Client: How can an antibody grip a surface where oily side chains lie among glutamates and loops? Burying the oily ones risks stripping water from the charges beside them. The target is odorant binding protein C19 from Tenebrionidae.

Target: MSKTVFIFVIFFYLDFYATGDESVYLSNHEACVKLSGVDETLLETIYEGDVFEDMKFKTYIHCFFKKSGFQDENGVMHFDAIKSSFHKDFSQTENIDKTITECEEKKLNGESALETAFLHFKCFMGEL

Starting Fv: VH: EVQLVESGGGLVKPGGSLKLSCTASGFTFSKIDMSWVRQTPEKRLEWVAFIFRNGRFTYYPDTVKGRFTISRDNAENTLYLQMSSLKSEDTAIYYCARAKAPGPGYWGLGTTLTVSS VL: DIQMTQSPSSLSASLGGRVTITCKASQDVYKFVAWYQHKPGKGPRLLIHYTSRLEPGIPSRFSGSGSGRDYSFSISNLEPEDVATYYCLQSLGIPSFGAGTKLELK

Backbone model:
Amino acid sequence: MSKTVFIFVIFFYLDFYATGDESVYLSNHEACVKLSGVDETLLETIYEGDVFEDMKFKTYIHCFFKKSGFQDENGVMHFDAIKSSFHKDFSQTENIDKTITECEEKKLNGESALETAFLHFKCFMGEL
Amino acid sequence: EVQLVESGGGLVKPGGSLKLSCTASGFTFSKIDMSWVRQTPEKRLEWVAFIFRNGRFTYYPDTVKGRFTISRDNAENTLYLQMSSLKSEDTAIYYCARAKAPGPGYWGLGTTLTVSS
Amino acid sequence: DIQMTQSPSSLSASLGGRVTITCKASQDVYKFVAWYQHKPGKGPRLLIHYTSRLEPGIPSRFSGSGSGRDYSFSISNLEPEDVATYYCLQSLGIPSFGAGTKLELK
Repeated sequence: MSKTVFIFVIFFYLDFYATGDESVYLSNHEACVKLSGVDETLLETIYEGDVFEDMKFKTYIHCFFKKSGFQDENGVMHFDAIKSSFHKDFSQTENIDKTITECEEKKLNGESALETAFLHFKCFMGEL
Repeated sequence: EVQLVESGGGLVKPGGSLKLSCTASGFTFSKIDMSWVRQTPEKRLEWVAFIFRNGRFTYYPDTVKGRFTISRDNAENTLYLQMSSLKSEDTAIYYCARAKAPGPGYWGLGTTLTVSS
Repeated sequence: DIQMTQSPSSLSASLGGRVTITCKASQDVYKFVAWYQHKPGKGPRLLIHYTSRLEPGIPSRFSGSGSGRDYSFSISNLEPEDVATYYCLQSLGIPSFGAGTKLELK
């Protein structure tokens, strides 16, 4: 719960809340750490409220959003997929749905798919 | 220095209600997820509620779902636990805890709830 | 739900000695195991997260190890300040704690 719930809320990762599918979460996480080169101890600081403008971190977020189906090959965000993932694992989704909808309505677009992913991550975390 | 101070505990009859508070200092409260964890008379620790840093997401185990409500006031650096339909099994010391990777990190001193006839 | 089976329930050991406490998870928890110290009149204190990562300010005589379902916590060079109850926690799923181990000095 702590890591599953906290990471899920922070990262909006579908795989994290799949029933008994922790191996898919670890596979995606490991692949995205390897691809991005991000320091895993840096990722832990997110639980302490830190959000970094680091390129390796942005690459990690983009990778994980793609593997989770939250962002497609063209950098387009799939908000219905994000909402559906929360609905599978949580009985109290009204505030989550409201947050996702508010971020969708902001029409956040970065200069790249990575920046777009990072902008949405910050929005979901309440940093925008 | 991080401080978490719980208050509002007491003696309540079964079926009653009580609201706990936790005042936080020494960190940026609005950036940190929070939990309530309780210690039963048998010395077991049980997680009972989680709230996301912006207050928009909460989660509860089945044992308290529908009876307990966690909330936060980020302007006042205060965490709450509203408890209703209390049972003898809810008798415990209740701690608020801030997150640290992953799981409860820093814990308060606790406040005691006793549910007894 | 993931259960953590902690043993032993109590320990008695001499100053300067070494103790080991174990927790077995009902399924693989992928090293998401933490260890807490709890003294009467205080809140629990996080000592170790992610199996073996010591929290800042925690002496190196505290250590943790494990993988899969099997996790261990050890204290070497026991000091009077170590008298406490110790708990494991898994944080892969819904948080759940071991039943605790009460440590006393002889």

Consultant: It has to combine nonpolar contact with partners for those charges. Every structure and binding effect here is computed, and none is measured. Numbering runs sequentially along each chain; binder residues are marked heavy or light, and the rest are the target's.

Client: The first variant has heavy F57M, light Y30S and light L92F. The original residues rest against I96, L26 and E22, respectively.

Consultant: It falls far behind the starting baseline in the prediction, with no reliable placement. Losing aromatic surface may matter, but the replacements cannot be separated.

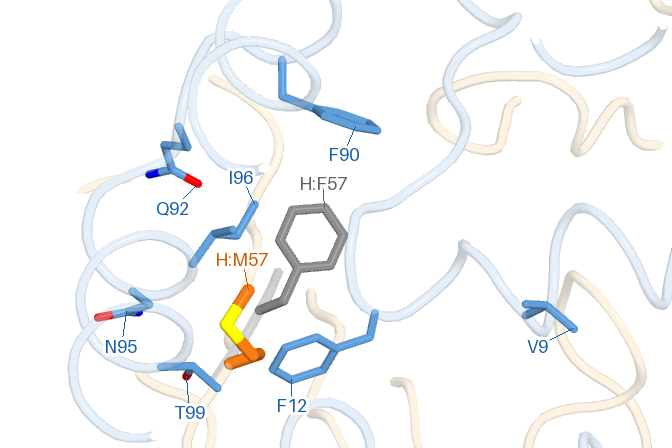
Heavy F57M near I96 and F90, with the old side chain gray, the new one orange and target residues blue. The close-ups each come from a single predicted structure, whose polar contacts are dashed; the text goes by what most predictions agree on, which may be fewer bonds.

Client: What about heavy S35Y with heavy A101L? Heavy S35 has no lasting target contact, and heavy A101 lies against Y47.

Consultant: The pair is predicted to destabilize the complex severely, leaving its geometry uncertain. Both add bulk, so crowding is plausible.

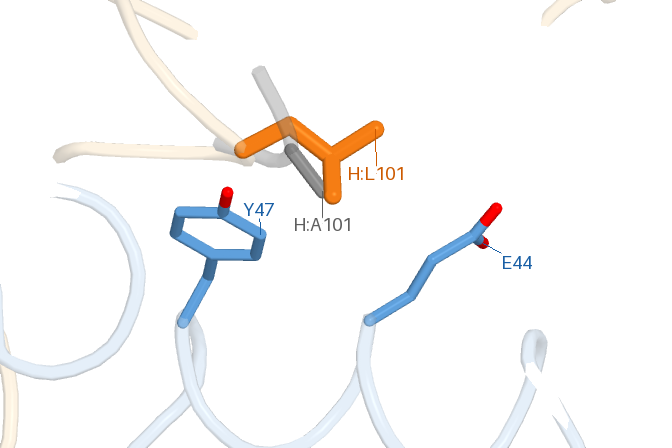
Heavy A101L with target E44 and Y47.

Client: Next come heavy T58S and light F32A. The threonine grazes Q92, while the phenylalanine leans on K3.

Consultant: The modelled interface deteriorates, and no dependable arrangement emerges. Removing a ring is the bigger chemical change, though either could be responsible.

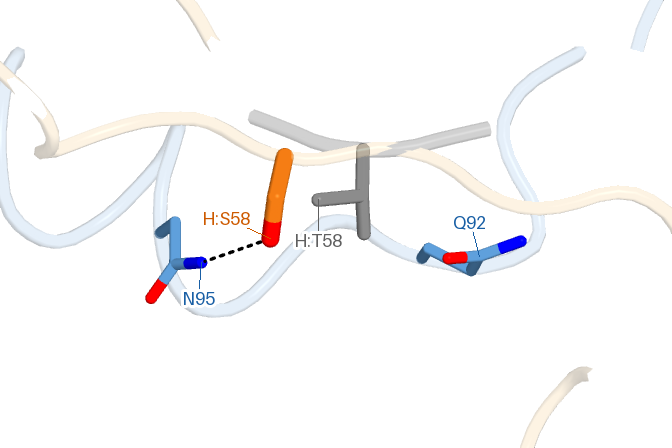
Heavy T58S with target Q92 and N95.

Client: And heavy F52L with light P95V? Heavy F52 contacts V9 and M125; light P95 has no steady partner.

Consultant: This comes out ahead in the prediction and becomes the baseline. Heavy L52 keeps M125, and light V95 brushes D15. The binder shifts: heavy R53 gains a salt bridge to E127, heavy N54 meets G126, and heavy T58 takes over from heavy R56 in backbone hydrogen bonding to N95. A smaller nonpolar side chain may let heavy CDR2 settle differently, though the valine could also contribute.

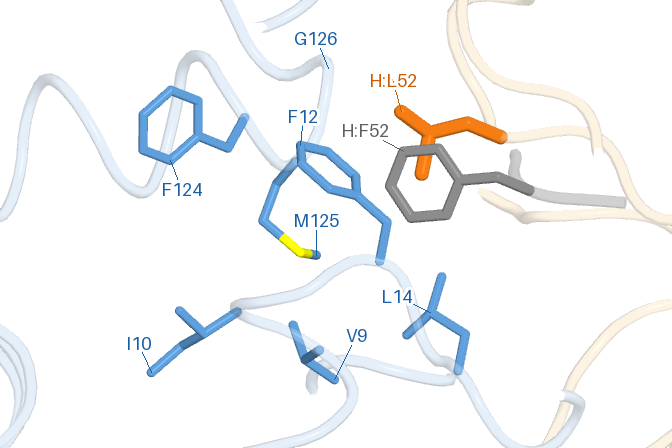
Heavy F52L with target V9, F124 and M125.

Client: Now take heavy D33L and heavy L52F. The aspartate makes no consistent target contact, and the leucine sits against M125.

Consultant: Together they are predicted to be very damaging, and the binder's position is unresolved. The restored ring might obstruct the shifted fit, or the aspartate might support its own loop.

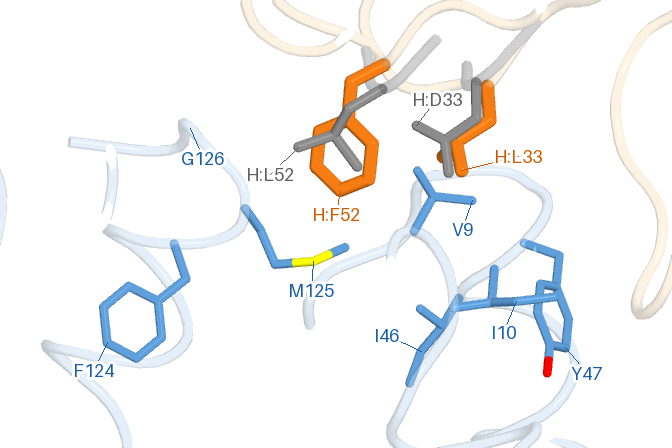
Heavy L52F and D33L with target Y47 and M125.

Client: How about heavy F50Y and heavy R53T? Heavy F50 touches L14, while heavy R53 pairs with E127 and hydrogen-bonds to the I46 backbone.

Consultant: The modelled interface deteriorates sharply, with no trustworthy fit. Threonine lacks arginine's reach and charge, a likely cost, and the added hydroxyl may compound it.

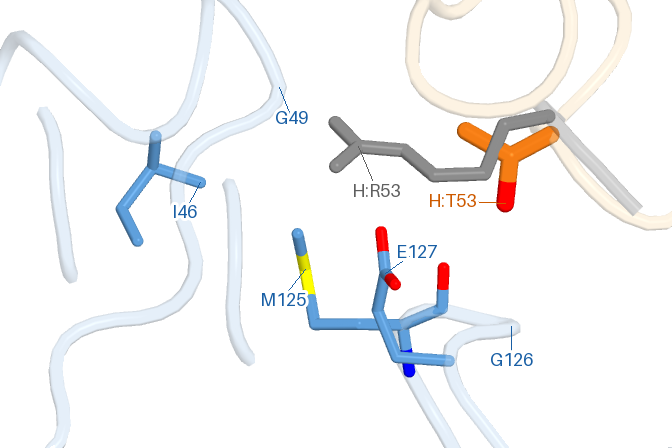
Heavy R53T, overlaid on the earlier design's pose, with target I46 and E127.

Client: Consider heavy Y59D, light Y50R and light G93P. Heavy Y59 contacts F90 and Q92 and hydrogen-bonds to the S91 backbone. Light Y50 meets S2, and light G93 skims D15, Y17 and A18.

Consultant: The prediction puts this far behind, without a settled arrangement. Aspartate cannot reproduce tyrosine's broad face, and proline restricts the backbone; either might explain it.

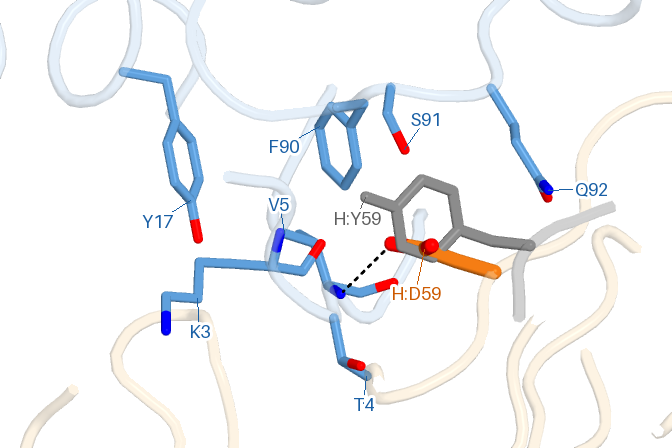
Heavy Y59D with target F90, S91 and Q92.

Client: What of heavy L52Y, heavy P104K and light F32G? The leucine contacts M125, the proline has no steady partner, and the phenylalanine now touches T4.

Consultant: They are predicted to destabilize the complex greatly, and no credible placement results. A ring at heavy 52 may again crowd the fit, but the other replacements cloud that reading.

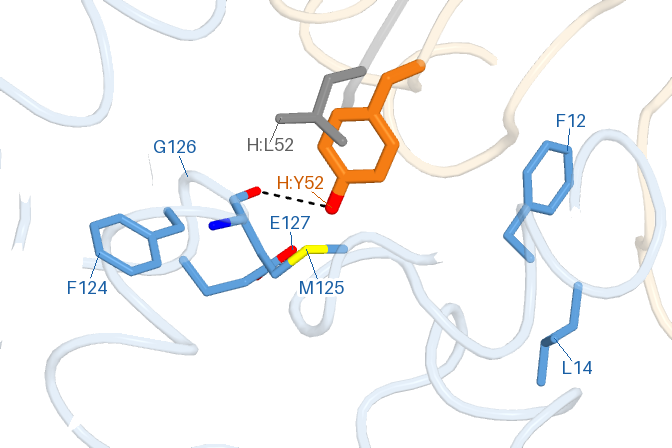
Heavy L52Y with target F124, M125 and G126.

Client: Then there are heavy A101G and light Y50K. The alanine only grazes Y47, and the tyrosine rests on S2.

Consultant: This variant comes out behind in the prediction. The binder moves, leaving heavy G101 faintly touching E44 and Y47, and light K50 faintly touching E40 and E44. No salt bridge appears, so the lysine may not repay the lost ring contact.

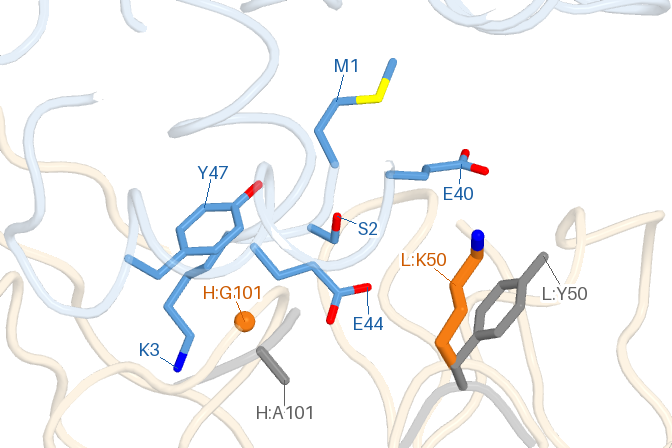
Light Y50K and heavy A101G with target S2, E40, E44 and Y47.

Client: What happens with heavy A99P and light Y30H? The alanine brushes Y47, and the tyrosine lies against L26.

Consultant: The modelled interface improves, making this the baseline. Heavy P99 sits more fully against Y47, and light H30 retains L26, although the binder shifts and heavy R53 loses its hydrogen bond to I46. Proline may stiffen the loop while offering Y47 a nonpolar ring, but its share of the gain is unknown.

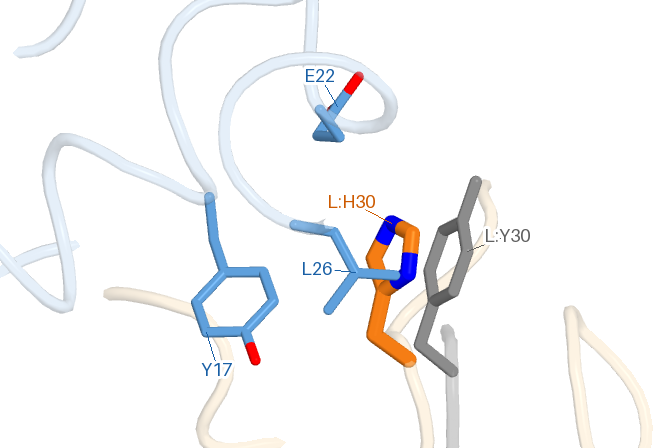
Light Y30H with target Y17, E22 and L26.

Client: Take heavy L52F, P99N and P104F. The current residues contact F8 and M125, Y47, and F6, respectively.

Consultant: The combination is predicted to be highly damaging, with the geometry left undetermined. It reverses earlier replacement of the ring at heavy 52 and offers Y47 a polar amide; both are possible causes.

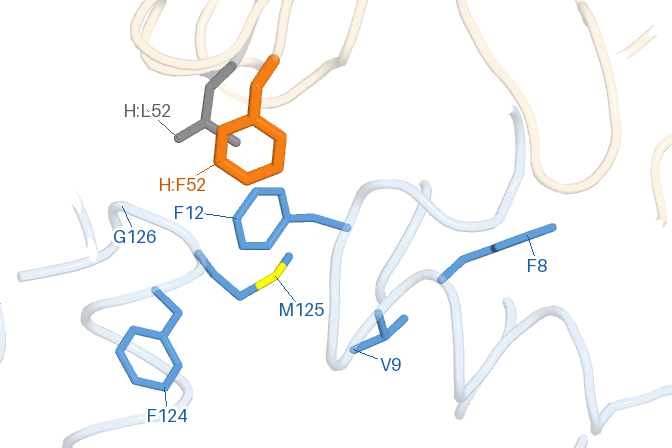
Heavy L52F with target F8 and M125.

Client: And heavy G103A, heavy P104F and light S91T? The glycine grazes F6, the proline presses against it, and the serine has no regular partner.

Consultant: These are predicted to stabilize the complex, and all enter the baseline. Heavy A103 and light T91 touch F6 only lightly, and heavy F104 has no steady target contact. The contacts do not explain the gain. Evidently, though, heavy P104F is not harmful in every combination.

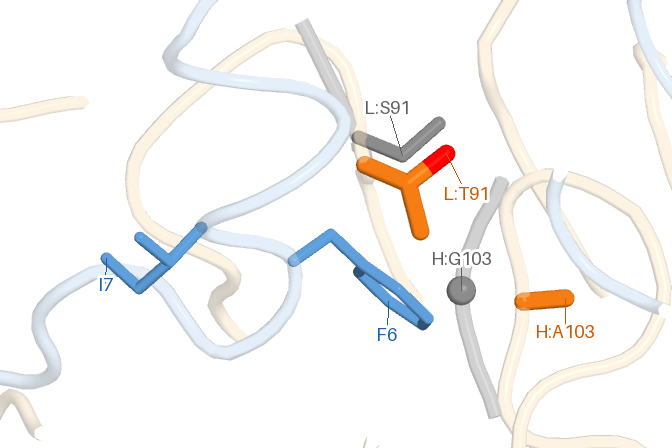
Light S91T and heavy G103A with target F6 and I7.

Client: How do heavy K31W and heavy F57N fare? The lysine forms a salt bridge with E127; the phenylalanine lies against I7, N95 and I96.

Consultant: Far behind in the prediction, with no convincing placement. Giving up both a charge pair and nonpolar cover for the isoleucines probably costs too much.

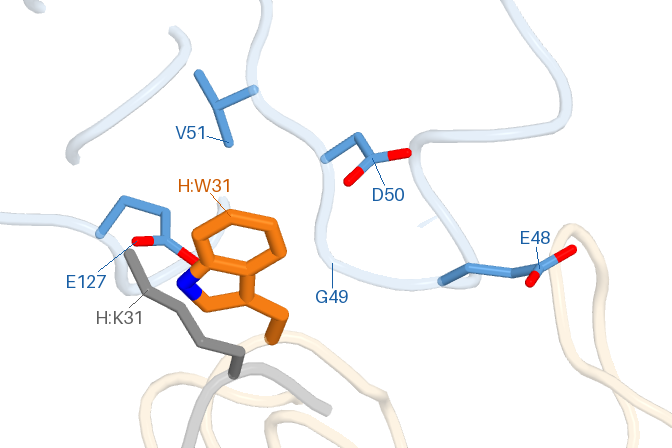
Heavy K31W, overlaid on the earlier design's pose, with target E48 and E127.

Client: What about heavy F104G and light I94Y? The phenylalanine has no lasting target contact, while the isoleucine nestles against S2, K3 and T4.

Consultant: The modelled interface deteriorates badly, and the binding arrangement is unclear. Glycine could loosen heavy CDR3, or tyrosine could crowd the target's N-terminus.

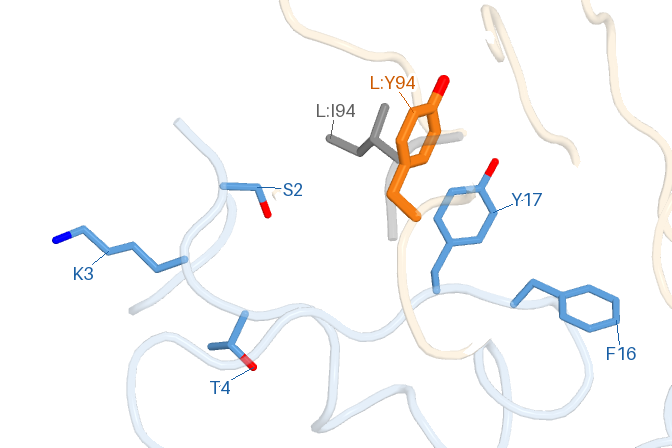
Light I94Y with target S2, K3 and T4.

Client: Consider heavy Y59R, heavy A101V and light Y50F. Heavy Y59 contacts I7, F90 and Q92 and hydrogen-bonds to the S91 backbone. Heavy A101 touches E44, and light Y50 now lacks a steady partner.

Consultant: This is predicted to destabilize the complex strongly. Heavy R59 keeps only F90, heavy V101 still meets E44, and light F50 remains unengaged. As the binder shifts, heavy K65 gains a hydrogen bond to S91 and light H49 settles against E44, but heavy R53 no longer lies along E127. Losing the tyrosine's contacts at heavy 59 seems the likeliest cause.

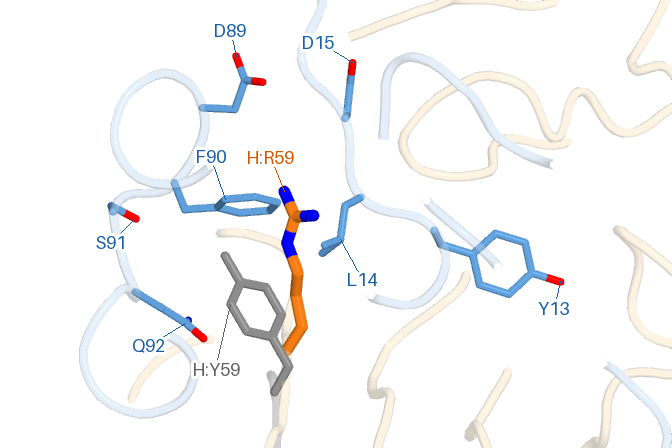
Heavy Y59R with target F90, S91 and Q92.

Client: Which design is best overall?

Consultant: The one carrying heavy F52L, A99P, G103A and P104F with light Y30H, S91T and P95V. It comes out far ahead of the start in the prediction, with moderate confidence in its interface.

Final Fv: VH: EVQLVESGGGLVKPGGSLKLSCTASGFTFSKIDMSWVRQTPEKRLEWVAFILRNGRFTYYPDTVKGRFTISRDNAENTLYLQMSSLKSEDTAIYYCARPKAPAFGYWGLGTTLTVSS VL: DIQMTQSPSSLSASLGGRVTITCKASQDVHKFVAWYQHKPGKGPRLLIHYTSRLEPGIPSRFSGSGSGRDYSFSISNLEPEDVATYYCLQTLGIVSFGAGTKLELK

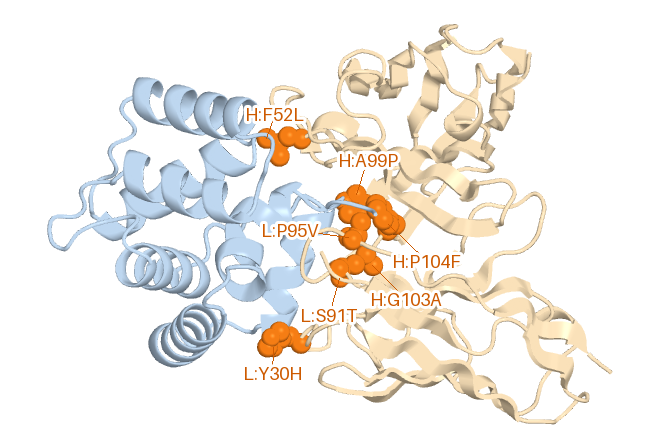
The final complex, with the target pale blue, the binder pale orange and side chains that differ from the start as orange spheres.

Client: So what does this target want?

Consultant: The predictions favor aromatic rings at heavy 57 and 59 against I7, I96 and F90, with tyrosine also bonding to the S91 backbone. They favor leucine at heavy 52 beside M125, and prolines at heavy 99 and 102 against Y47. Light H30 covers L26, light F32 and L92 meet Y17, and light I94 fits the N-terminus. Positive charges answer the glutamates: heavy K31 and R53 for E127, heavy R56 for E102, and light R53 for E44.

They disfavor variants that remove those rings or charges, put a ring back at heavy 52, or replace alanine at heavy 101. Because every variant combines replacements, each single-position preference remains an inference.